# Fitting a minibinder to glutamine synthetase

The starting design is a helical minibinder of 94 residues. It sits against the GS beta-grasp domain of the cytosolic isozyme of glutamine synthetase from Chlamydomonas reinhardtii. Every structure and binding outcome here is computed rather than measured.

Target sequence: GKICAEYVWIGGSMHDVRSKSRTLSTIPTKPEDLPHWNYDGSSTGQAPGHDSEVYLIPRSIFKDPFRGGDNILVMCDCYEPPK

Starting design: GIDLDSERGRNLALLGLAILSGAGERVFRRAGFSAALLRRLRRALRAIRREDDDFVRRNEPSDAERKRVFIRATIEAFEANADEPAVRRLLAEQ

Folding the sequences together gives this model.
């Protein structure tokens, strides 16, 4: 079956723990097997305009202790491409 | 009613996993977490992760019970290091 992969990152501060989830049809075993993803940095009110994309770089995979089952958490770093 | 401590516990656990993985290290450093403190916390969190794996294997707990044990253990790891101002601030802010 399918699993929920919740990509988790820290924004600008320790209060700013953010996430979003996607469905995967296979259970990845290492971070490089995960699809690349991004988020809109302007949604934080910090970066205006169309150059606000932030890339999520998977660092580690953990079994999701909140959802259980085969679901995973993906701990990510952020990369802001040059403007 | 709904206990806001479960959201607080979730956030602390996610921050613990970030420390364990090295994710967001720049944010932690800006918040006053020294490299030495991060290494110390990472060692403690690795030990908790091993204990959690052993707990699951021995007891086959429900998802809810495992979640509660994991969150409590993570909070205890931060509390054991509350002599550090950065850790005290993190605990107070959640």

Binder helix 1 lies across the target's strands, with L14, L15, L17 and L20 covering a hydrophobic surface that includes target V8, I10, V17, F62 and M75. Binder R10 forms a salt bridge with target E6. Helix 2 rests on target I10 and M14, helix 3 reaches target F62, and helix 4 covers the target's loop at P65 and F66.

Each design makes replacements in the current lead, the best binder so far, beginning with this one.

## Around target I10

Following V27I/A35P/E51A, how does the binder compare with the starting design? It is predicted to bind comparably, so the lead is unchanged. In helix 2, the larger I27 keeps valine's contacts with target I10 and S13 and adds G12. Binder positions 35 and 51, in helix 3, have no lasting contact with the target before or after.

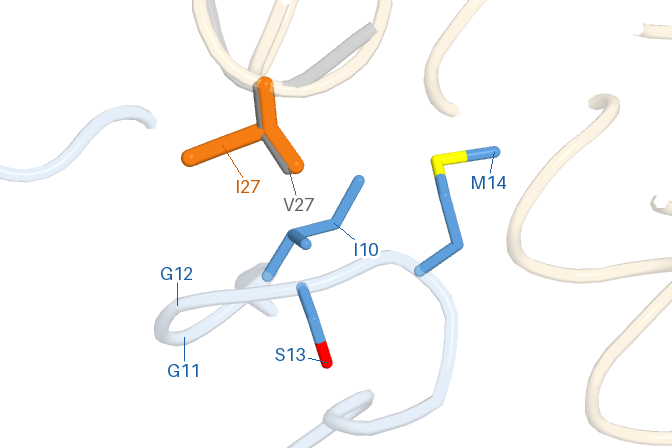
V27I is shown with the old side chain in gray, the new one in orange, and target residues I10 through M14 in blue. These views use one predicted model apiece and draw its polar contacts as dashes; the text counts only contacts that most of the models share.

Is binding worse or better with L15E/A18M/F78L? Neither; predicted binding is about the same, and the lead stays. In helix 1, E15 keeps target V17 but gives up leucine's contacts with I10 and M14. Binder M18 reaches target V8, W9, I10 and M75, a patch that alanine only grazes, while position 78 stays off the interface. A loss and a gain in hydrophobic packing may cancel.

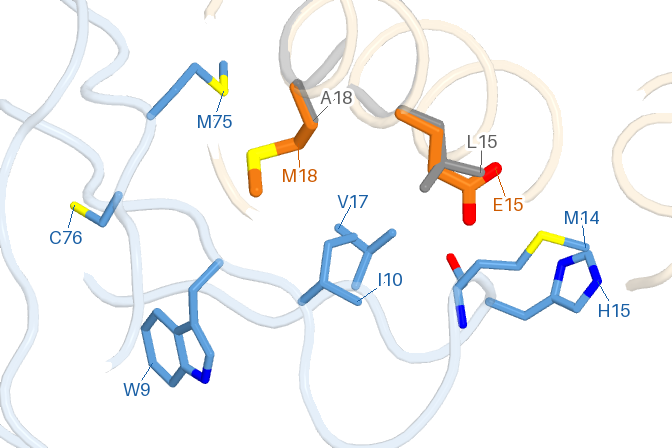
L15E and A18M are shown with target W9, I10, M14, V17 and M75.

Is G24Q/E60G deleterious to binding? No, it is predicted to be neutral, and it is not carried forward. In the loop after helix 1, Q24 keeps the backbone hydrogen bond to target D77, touches I10 and D77, and adds a hydrogen bond to the I10 backbone. Binder loop position 60 makes no steady contact. The added contacts bring no evident benefit.

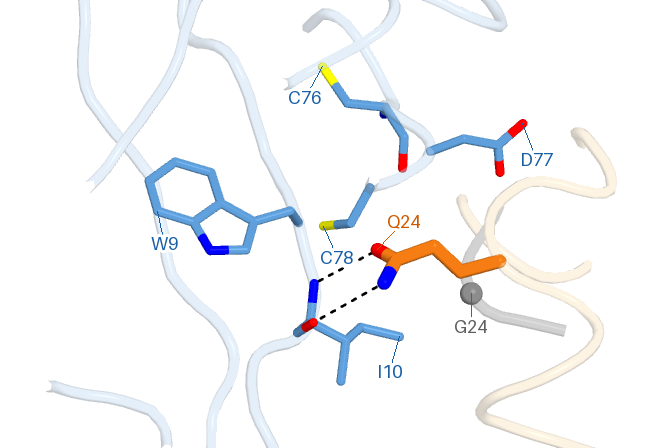
G24Q is shown with target W9, I10, C76 and D77.

## Helices 1 and 4

Following L15E/K67R, how does the binder compare with the current lead? It is predicted to bind slightly better and becomes the lead. Binder E15 again touches only target V17, and R67 in helix 4 lies against target F66 as lysine did. Binder N11, A18 and V27 gain contacts with target V17, I10 and M14, respectively. This settling may compensate for the lost leucine, but neither replacement can be credited alone.

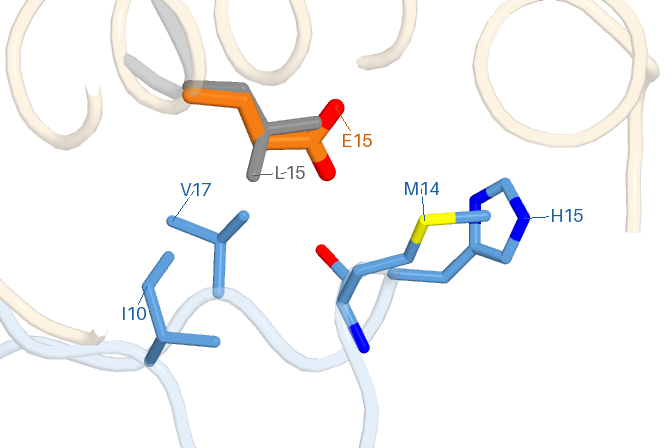
L15E is shown with target I10, M14, H15 and V17.

Is binding worse or better with R10K/E15L/A80E? Slightly worse in the prediction, so the lead stays. Binder K10 keeps arginine's charge but loses the salt bridge to target E6 and only brushes F66. Binder L15 regains target I10 and M14, while the three contacts just gained disappear. Position 80, in helix 4, is off the interface. Either helix 1 replacement could explain the slip.

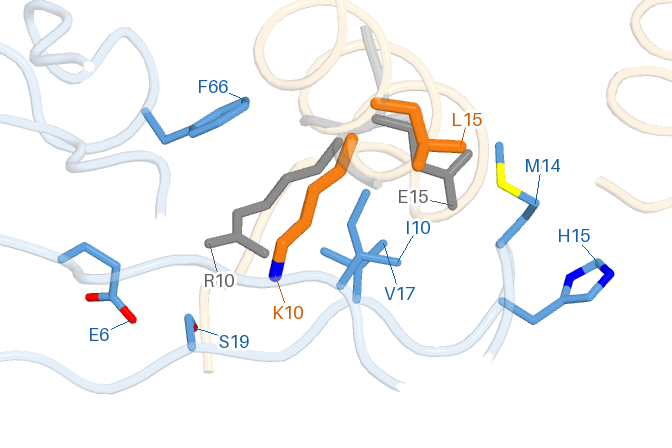
E15L and R10K are shown with target E6, I10, M14, V17 and F66.

Is I71V/N81F/R89A deleterious to binding? Yes; predicted binding is far worse, and the design is dropped. In the lead, I71 of helix 4 rests on target F66, R89 of helix 5 makes a backbone hydrogen bond to target H15, and N81 has no steady partner. The new binder cannot be placed reliably on the target, so its contacts cannot reveal the cause.

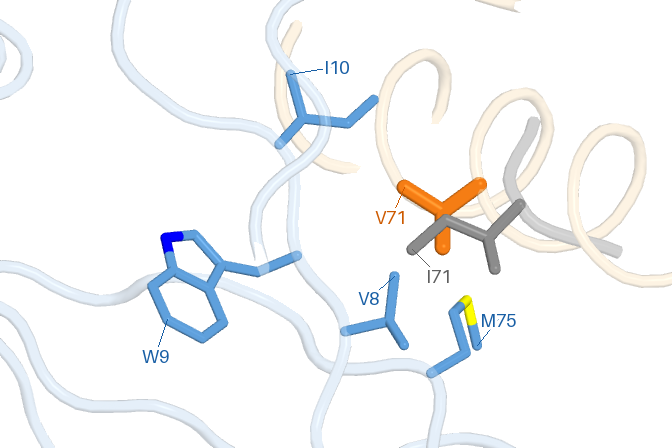
I71V is shown with the old binder laid onto the new pose, beside target V8, W9, I10 and M75.

## The loop after helix 1 and its surroundings

Following L20I/G24N/Q94I, how does the binder compare with the current lead? It is predicted to bind worse and is set aside. Binder I20 and the terminal I94 keep their respective target partners, F62 and H15. Binder N24 adds hydrogen bonds to the backbones of target I10 and C76. However, binder L14, L17 and A18 lose contacts with target F66, M75 and I10, respectively, so shifted helix 1 packing may outweigh the new bonds.

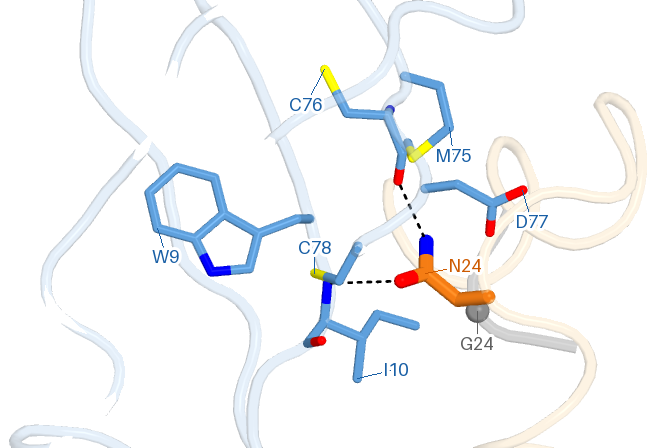
G24N is shown with target I10, M75, C76 and D77.

Is binding worse or better with V27I/R49Q/L90M? Neither; computed binding is essentially unchanged, and the lead stays. Each position keeps its target partners: binder I27 meets I10, S13 and M14, binder Q49 meets F62, and binder M90 meets M14. Preserved packing may explain the tolerance, even without the positive charge at position 49.

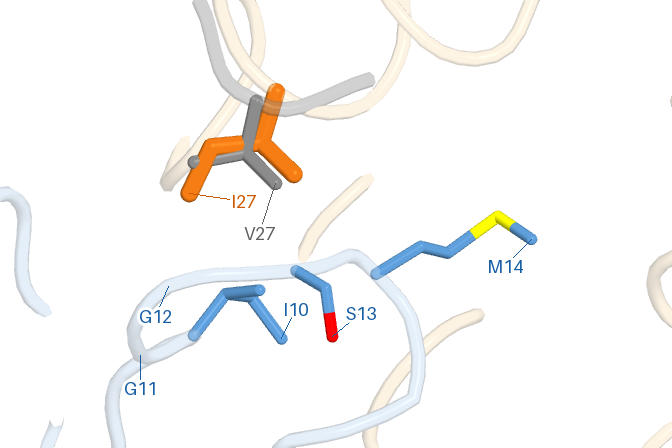
V27I is shown with target I10, S13 and M14.

Is A18M/G24Q/R50E deleterious to binding? No; it is predicted to be advantageous and becomes the lead. Where alanine touched target I10, the long, flexible M18 reaches V8, W9 and M75. Binder Q24 rests on target I10, hydrogen bonds to the C76 backbone and keeps the backbone bond to D77. Position 50, in helix 3, has no steady contact. Fuller coverage of the strands plausibly helps, although A18M and G24Q each appeared earlier in neutral designs, and the charge reversal may also contribute.

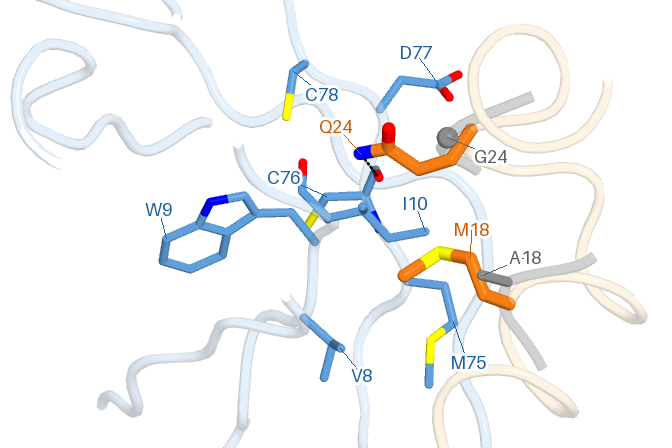
G24Q and A18M are shown with target V8, W9, I10, M75, C76 and D77.

Following A23Y/R49L, how does the binder compare with the current lead? It is predicted to bind far worse and is dropped. Binder Y23 keeps target R59 but trades M75 for D77, while L49 still touches target F62. The backbone hydrogen bond from binder S21 to target S60 is lost. A bulky ring may displace this close-fitting loop, though its effect is not separated from that of R49L.

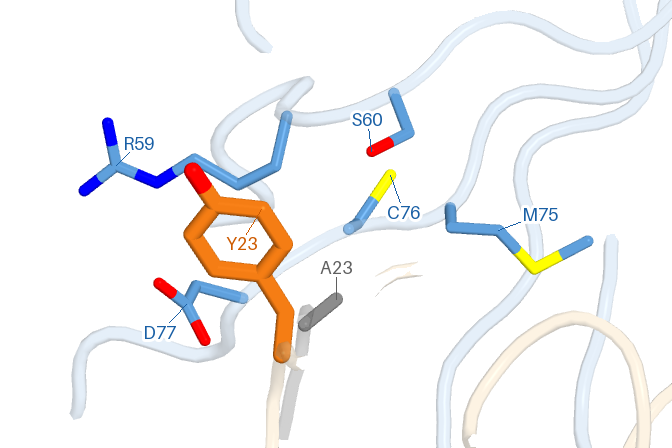
A23Y is shown with target R59, S60, M75 and D77.

Is binding worse or better with M18A/Q24A/R49A? Worse, by prediction, so the lead stays. Binder A18 only grazes target I10 and M75, A24 loses the hydrogen bond to target C76, and A49 no longer reaches target F62. The longer side chains probably matter as a group, but their individual shares are unknown.

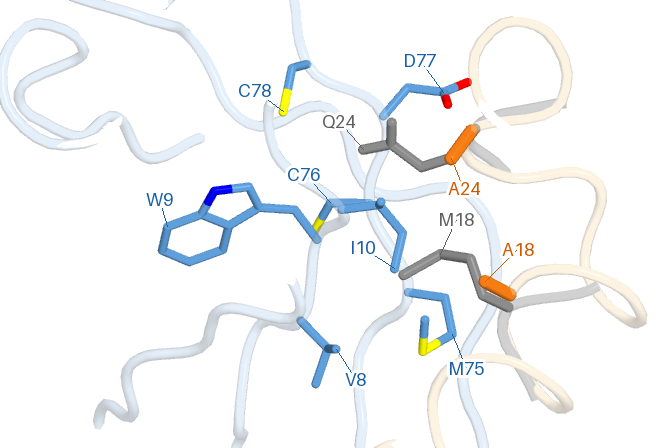
Q24A and M18A are shown with target V8, W9, I10, M75, C76 and D77.

## Along target R59 to K63

Is R49Y/E60G/E79R deleterious to binding? Yes, it is predicted to be deleterious and is not kept. Binder Y49 retains target F62, adds P65 and hydrogen bonds to the K63 backbone. Binder positions 60 and 79 stay off the interface. Binder S21 loses its bond to target S60, and binder R66 leaves target P65, but the contacts do not clearly explain the decline.

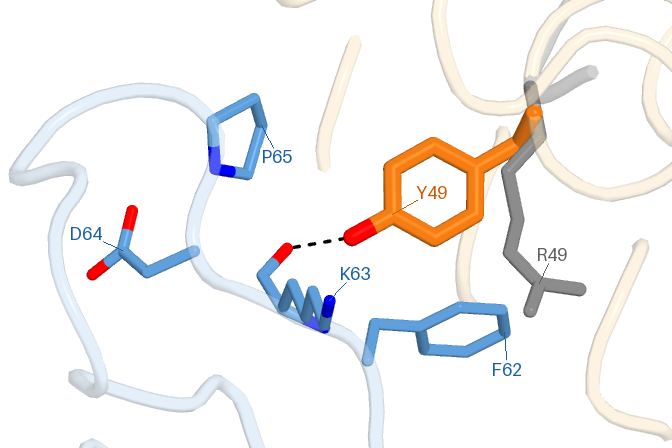
R49Y is shown with target F62, K63, D64 and P65.

Following R26P/I48V/R49Y, how does the binder compare with the current lead? It is predicted to bind better and becomes the lead. Y49 again sets its ring against target F62 and bonds to the K63 backbone. Binder D53 gains a salt bridge with target K63, though that also appears in two poorer designs. Positions 26 and 48, in helices 2 and 3, make no steady target contact. Since R49Y accompanies both a loss and a gain, the other replacements probably decide the difference, perhaps through the binder's own shape.

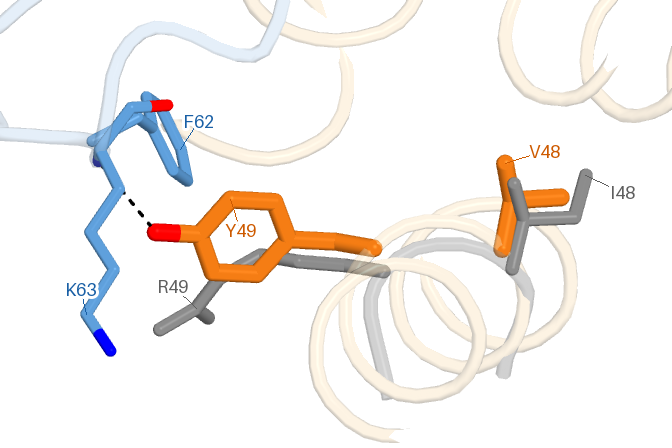
R49Y and I48V are shown with target F62 and K63.

Is binding worse or better with N11I/A23T? Neither; predicted binding is about the same, and the lead stays. In helix 1, I11 touches target V17 as asparagine did. Binder T23 keeps target R59 and M75 and adds C76 and D77, suggesting that the loop has room for a small branched side chain.

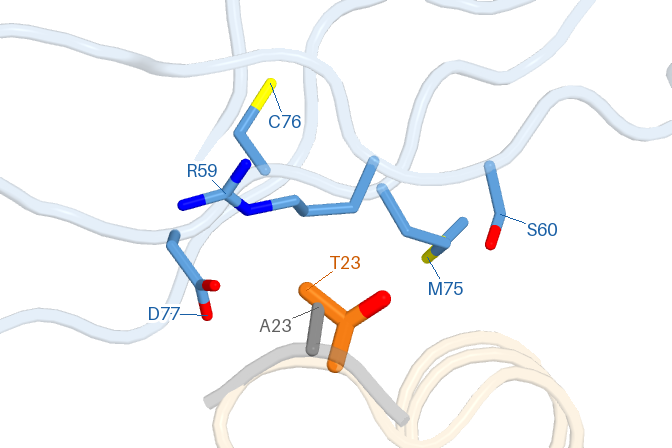
A23T is shown with target R59, M75, C76 and D77.

## The whole interface

The best design carries L15E/A18M/G24Q/R26P/I48V/R49Y/R50E/K67R. It is predicted to bind far better than the start, with a confidently modelled interface.

Final design: GIDLDSERGRNLALEGLMILSGAQEPVFRRAGFSAALLRRLRRALRAVYEEDDDFVRRNEPSDAERRRVFIRATIEAFEANADEPAVRRLLAEQ

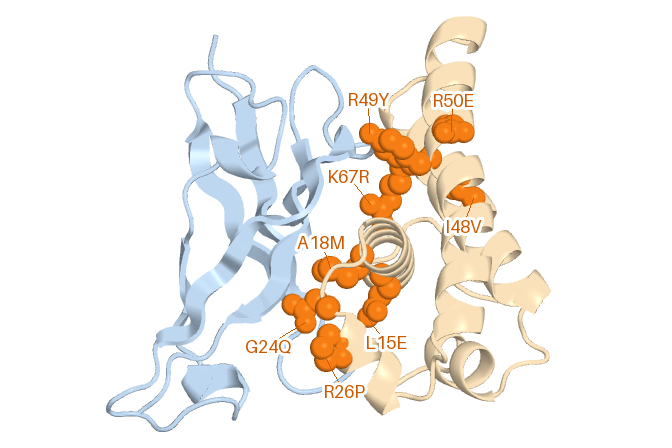
The final complex is shown with the target in pale blue, the binder in pale orange, and side chains that differ from the start as orange spheres.

The predictions favor hydrophobic side chains at binder positions 14, 17, 18 and 20 over the target's strands, with methionine at 18 reaching target V8, W9, I10 and M75. Nonpolar residues flank this core: binder V27 and F28 on target I10 and M14, and binder F70 and I71 on target P65 and F66.

The favored polar contacts pair binder R10 with target E6, binder Q24 with target C76 and D77, and, in a suitable background, binder Y49 with the backbone of target K63. Position 23 does best small, as alanine or threonine.

Although these changes come only in combinations, the predictions caution against a bulky ring at binder position 23, trimming 18, 24 and 49 together, and I71V/N81F/R89A. Extra contacts alone do not ensure better predicted binding.